Substitutions in a nanobody against an FAD:protein FMN transferase

The target is an FAD:protein FMN transferase from Myxococcota, or possibly one domain of it: MAAAAPLPPRIRRTLELVYGVPGVTAARVWQWHNCVAVGVRPSSACAPAELLGRVEAAVSGLREADETWDFGLLDA

The starting binder is a nanobody: QLQLVESGGGLVQAGGSMRLSCAASGSLSSDVVGWHRQAPGKQRELVAAILDSIPFYDDSVKGRFTISRDNTKNTVYLQMNSLKVEDTAVYYCARWNDGSNYFDYWGQGTQVTVSS

The site is a set of target strands carrying W30, W32 and the positively charged R28, together with loop residues near A5 and at the C-terminal L74 and D75. Binder residues V32, L46, A49, F56, W96 and F103 gather around the target tryptophans, while binder D98 forms a salt bridge with target R28. Numbering runs sequentially along each chain and follows no antibody scheme.

All structures and binding effects here are computed, not measured. Each mutant is built on the best design so far, called the parent, and compared with it.

Should the binder carry D31S in CDR1, its affinity is predicted to hold steady. The aspartate only grazes target R28 and the serine makes no lasting contact, so little is exchanged. The starting design remains the parent.

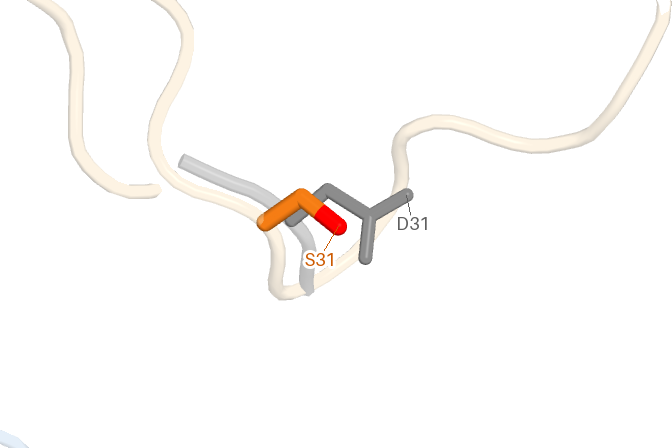
D31S, with no target residue near enough to draw; close-ups show the old side chain in gray, the new one in orange and target residues in blue. Each close-up shows one of several predicted models, with close polar atoms joined by dashes; some don't hold up in repeat predictions, and the text doesn't count them.

Effect on affinity of Y57L in CDR2 with G99A in CDR3: none expected. Neither residue at position 57 engages the target. G99 makes a backbone hydrogen bond with target A5, whereas alanine just brushes that residue, which suggests the bond is dispensable. Neither substitution is kept.

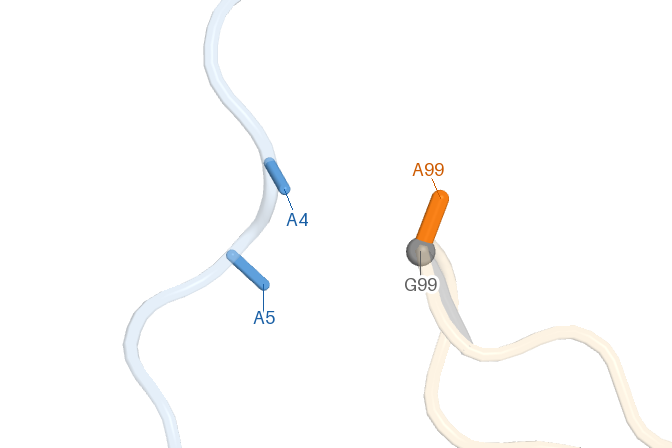
G99A beside target A4 and A5.

The L51Q mutant, in CDR2, looks like a step backward in predicted affinity. Leucine rests against target R28, and with glutamine the binder can no longer be placed reliably. The long stem of an arginine offers a nonpolar surface, which a polar amide probably suits less well.

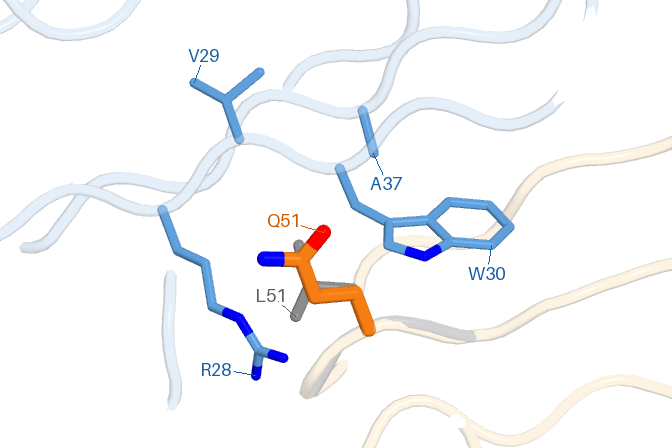
L51Q laid onto the parent's pose, with target R28, V29, W30 and A37.

With F103T in CDR3, the modelled complex binds less tightly than the parent's. The phenylalanine ring lies against target W32. The mutant's binding position is uncertain, but a small, partly polar threonine is unlikely to replace that aromatic contact.

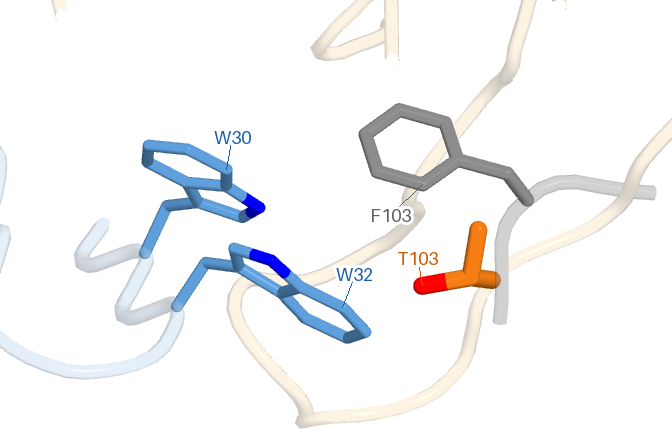
F103T beside target W30 and W32.

Should the binder carry I54M in CDR2, its affinity is expected to stay about the same. Isoleucine touches target G72, while the longer, flexible methionine also reaches target A37, V38, D70 and F71. Binder F103 picks up target W30 as well. Wider contact need not mean a better design, and the parent keeps I54.

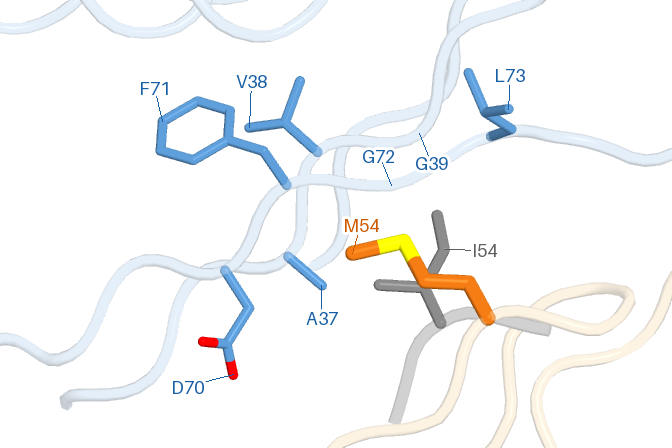
I54M against target A37 to G39 and D70 to L73.

Predicted effect on affinity of W96I with G99I, both in CDR3: detrimental. In the parent, W96 lies against target W30 and W32, and G99 bonds to the backbone of target A5. The mutant has no dependable bound structure, and this pair alone cannot show which substitution is responsible.

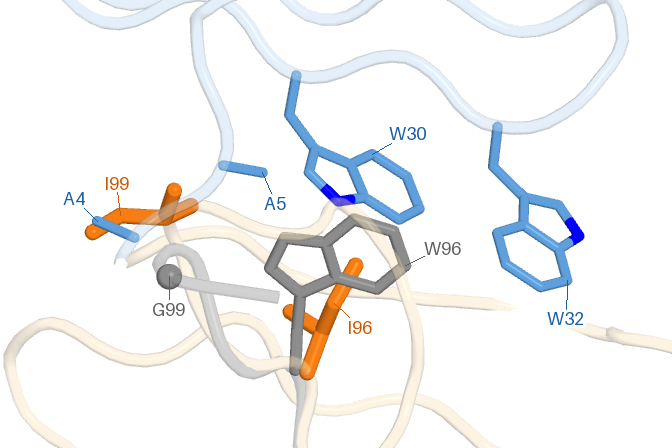
W96I and G99I laid onto the parent's pose, with target A4, A5, W30 and W32.

The single W96I mutant also looks like a setback in the predictions, again without a trustworthy placement. Replacing W96 is therefore enough to do harm. Isoleucine is hydrophobic too, so the target tryptophans seem to need the breadth of a flat ring here.

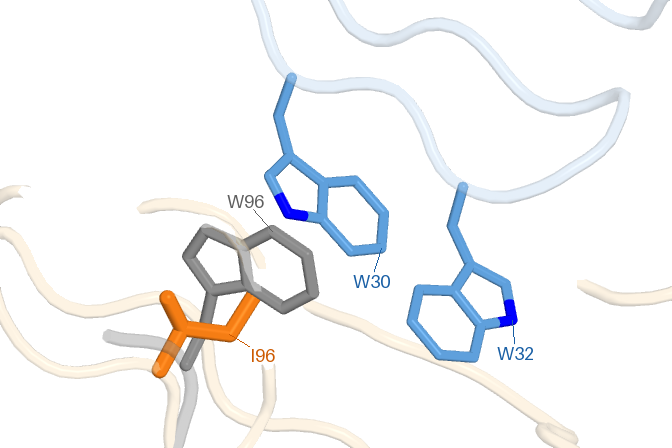
W96I laid onto the parent's pose, with target W30 and W32.

The mutant combining D52F in CDR2 with D98K in CDR3 is computed to bind less tightly than the parent. D52 touches target L74 and D75 and hydrogen-bonds to the D75 backbone, despite their like charges. Phenylalanine has no side-chain group for such a bond, and lysine puts a positive charge where D98 pairs with target R28. Either could hurt, and the mutant's structure is too uncertain to tell.

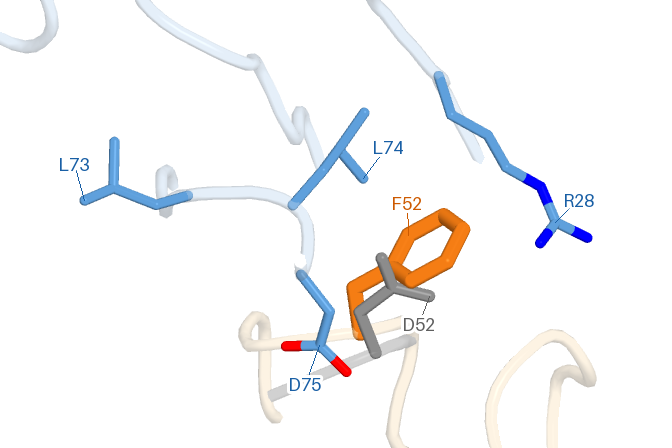
D52F laid onto the parent's pose, with target R28, L73, L74 and D75.

Should the binder carry S30G in CDR1, its modelled affinity holds level. Serine and glycine make the same backbone hydrogen bond to target R28, which plausibly explains why the side chain can go in this parent. With nothing gained, S30 stays.

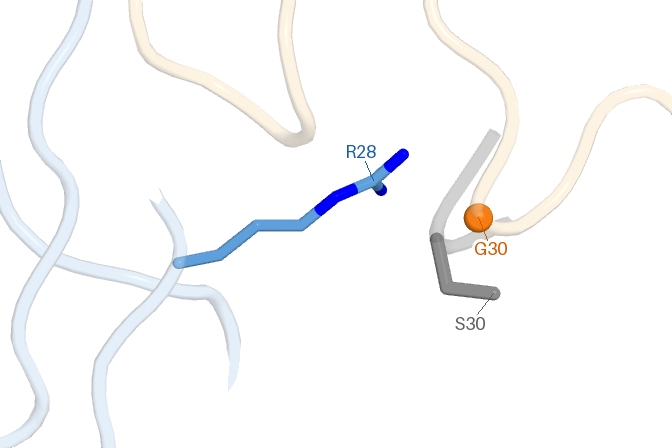
S30G beside target R28.

Effect on affinity of D31E with F103W: none expected. Glutamate gives up the aspartate's faint contact with target R28. Tryptophan keeps the contact with target W32 and extends to target W30. Set beside F103T, this suggests that position 103 accepts either large aromatic ring. The parent is still the starting design.

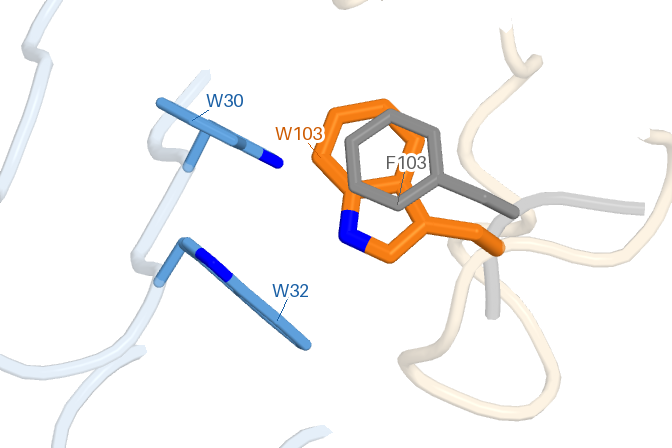
F103W beside target W30 and W32.

The G99R and S100E mutant, in CDR3, looks like an improvement in predicted affinity and becomes the parent. Local contacts do not explain it: R99 merely skims target A5, losing the backbone bond, and neither serine nor glutamate at 100 holds on to the target. Elsewhere, binder D52 gains a salt bridge with target R28. Neither substitution can be credited alone.

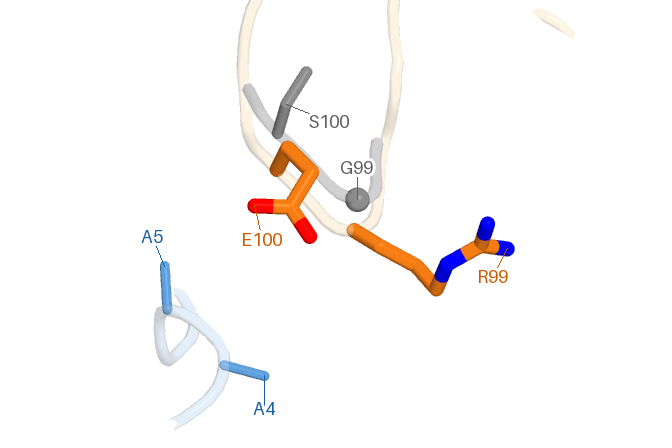
G99R and S100E near target A4 and A5.

With I54Y and W96L, the modelled complex binds far less tightly than the new parent's, and its geometry is unresolved. Leucine removes the ring that meets target W30 and W32, echoing W96I. A bulky tyrosine beside target G72 may add to the harm, but the two are not separated here.

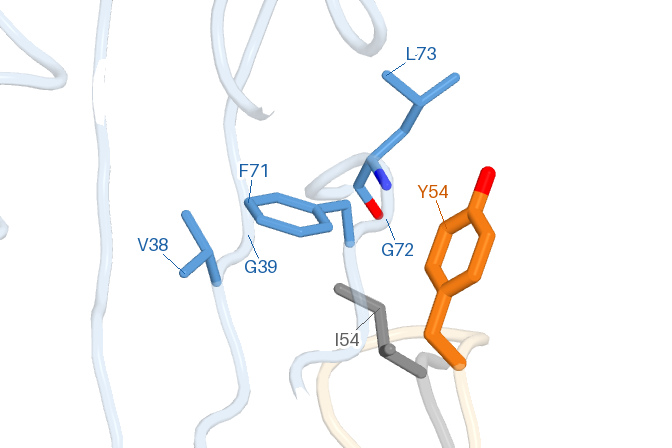
I54Y with target V38, G39, F71, G72 and L73.

Should this parent carry D31S, its affinity is again predicted to change little. Neither aspartate nor serine makes a stable target contact in this setting, and the substitution is set aside.

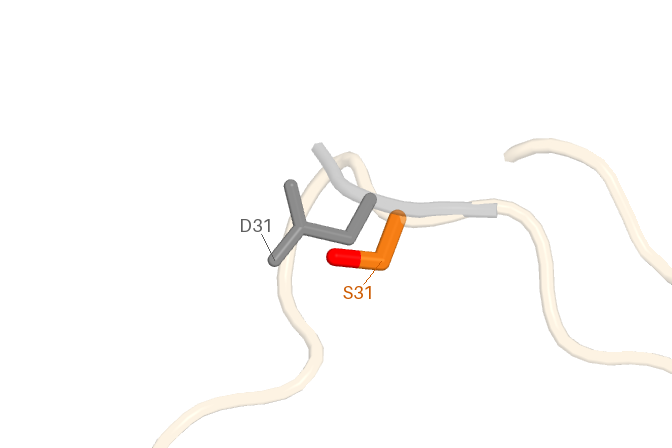
D31S, with no target residue close enough to be shown.

Predicted effect on affinity of F56Y in CDR2: strongly beneficial. F56, which touches target W30 in the starting design, lies against target V36, A37 and D70 in the current parent. Tyrosine sits instead against target W30, W32 and C35. Binder L46 gains target W30, binder L51 gains target L74, and binder S53 moves its hydrogen bond from target D75 to the backbone of target L73. The bridge from binder D52 to target R28 is lost. One added hydroxyl thus appears to reseat CDR2 around the tryptophans, although no hydrogen bond from it to the target is seen. This mutant becomes the parent.

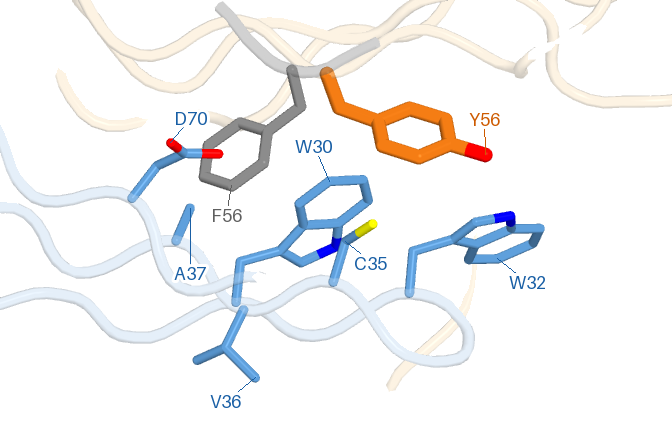
F56Y among target W30, W32, C35, V36, A37 and D70.

Honestly, the D98E mutant looks like a long step backward in computed affinity. Glutamate preserves the salt bridge to target R28, but CDR2 contacts revert: binder D52 pairs with target R28 again, and binder S53 returns from target L73 to D75. Binder L51 loses target L74, and binder I54 loses target A37. The extra methylene may hold the bridge only at the cost of shifting the binder, so D98 stays.

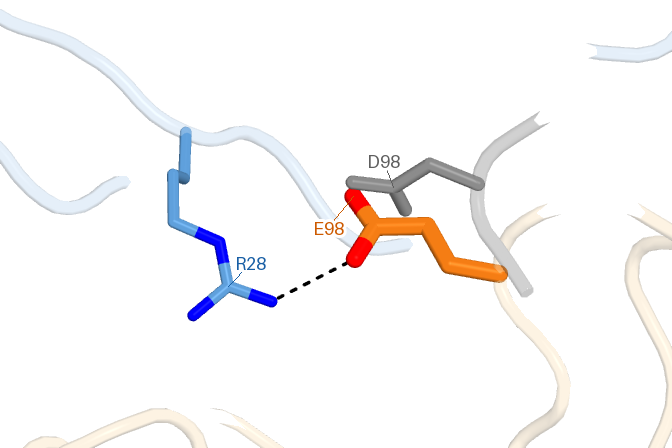
D98E beside target R28.

Made on the parent that now carries Y56, the D31S mutant is predicted to bind more tightly, and it is carried forward. Serine again has no lasting target contact, where aspartate grazes target R28. Its binder neighbor S30, however, now rests against target R28 and hydrogen-bonds to target R41. The benefit seems indirect, and it shows how a substitution that is neutral in earlier parents can help once the surrounding interface changes.

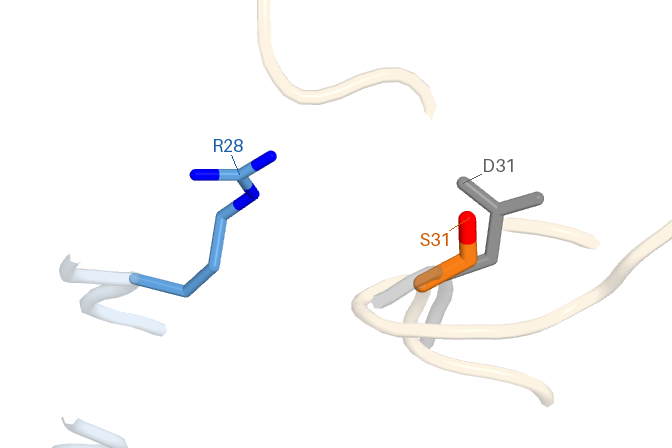
D31S near target R28.

Should the binder carry A49L in CDR2, its affinity is expected to fall sharply. The alanine methyl sits against target W30, and the mutant finds no convincing bound position. There is probably no room for leucine, however well its chemistry suits a tryptophan.

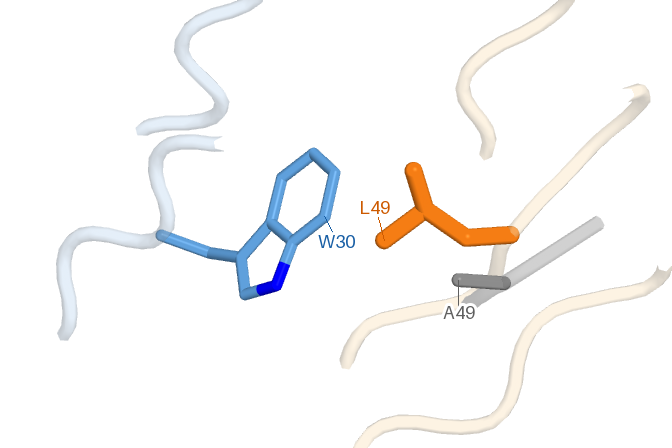
A49L beside target W30.

Computed effect on affinity of S53L in CDR2: strongly detrimental. Serine's hydrogen bond to the backbone of target L73 gives way to glancing contacts with target L73 and D75. Binder S30 loses its packing against target R28 and its bond to target R41, while binder L51 trades target L74 for A37. The small hydroxyl-bearing side chain likely anchors the loop in a way leucine cannot.

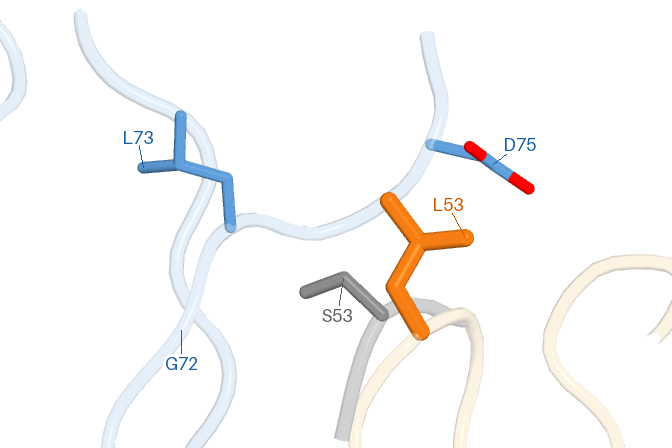
S53L with target G72, L73 and D75.

The mutant with V32L in CDR1 and L51M in CDR2 looks like a loss in predicted affinity. L32 still touches target W30, and M51 keeps target R28 but swaps target L74 for A37. Binder D52 regains its bridge to target R28, yet binder S30 loses its packing there and its bond to target R41, and binder I54 leaves target A37. The longer side chains may displace their neighbors, though the blame cannot be assigned to either one.

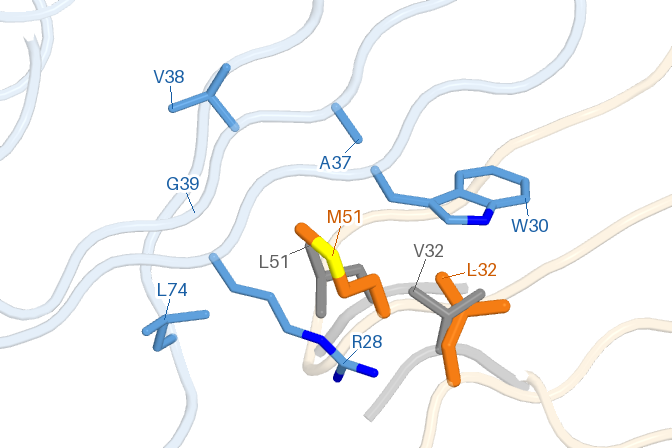
V32L and L51M with target R28, W30, A37, V38, G39 and L74.

The best design carries D31S, F56Y, G99R and S100E, has a confidently modelled interface, and is predicted to bind far better than the start: QLQLVESGGGLVQAGGSMRLSCAASGSLSSSVVGWHRQAPGKQRELVAAILDSIPYYDDSVKGRFTISRDNTKNTVYLQMNSLKVEDTAVYYCARWNDRENYFDYWGQGTQVTVSS

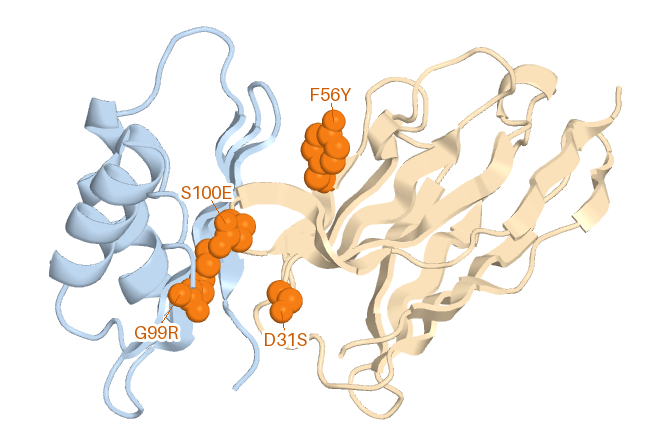
The whole final complex, with the target in pale blue, the binder in pale orange and the substituted side chains as orange spheres.

The predictions favor a binder that surrounds target W30 and W32 with aromatic rings: tyrosine at 56, tryptophan at 96, and phenylalanine or perhaps tryptophan at 103. Binder V32, L46 and a small A49 complete that nonpolar patch. Around target R28, they favor leucine at 51 and aspartate at 98, where length appears to matter even when charge is conserved. With Y56 present, they also favor serine at 31, which accompanies a bond from binder S30 to target R41.

At the target's C-terminal end, the favored design uses S53 to bond to the backbone of target L73, while binder D52 and framework R69 and N71 engage target D75. Binder R99 and E100 are favored as a pair, for unclear reasons. The changes to avoid are removing the rings at 96 or 103, putting a bulky residue such as leucine at 49 or 53, making 51 polar, and lengthening the acid at 98.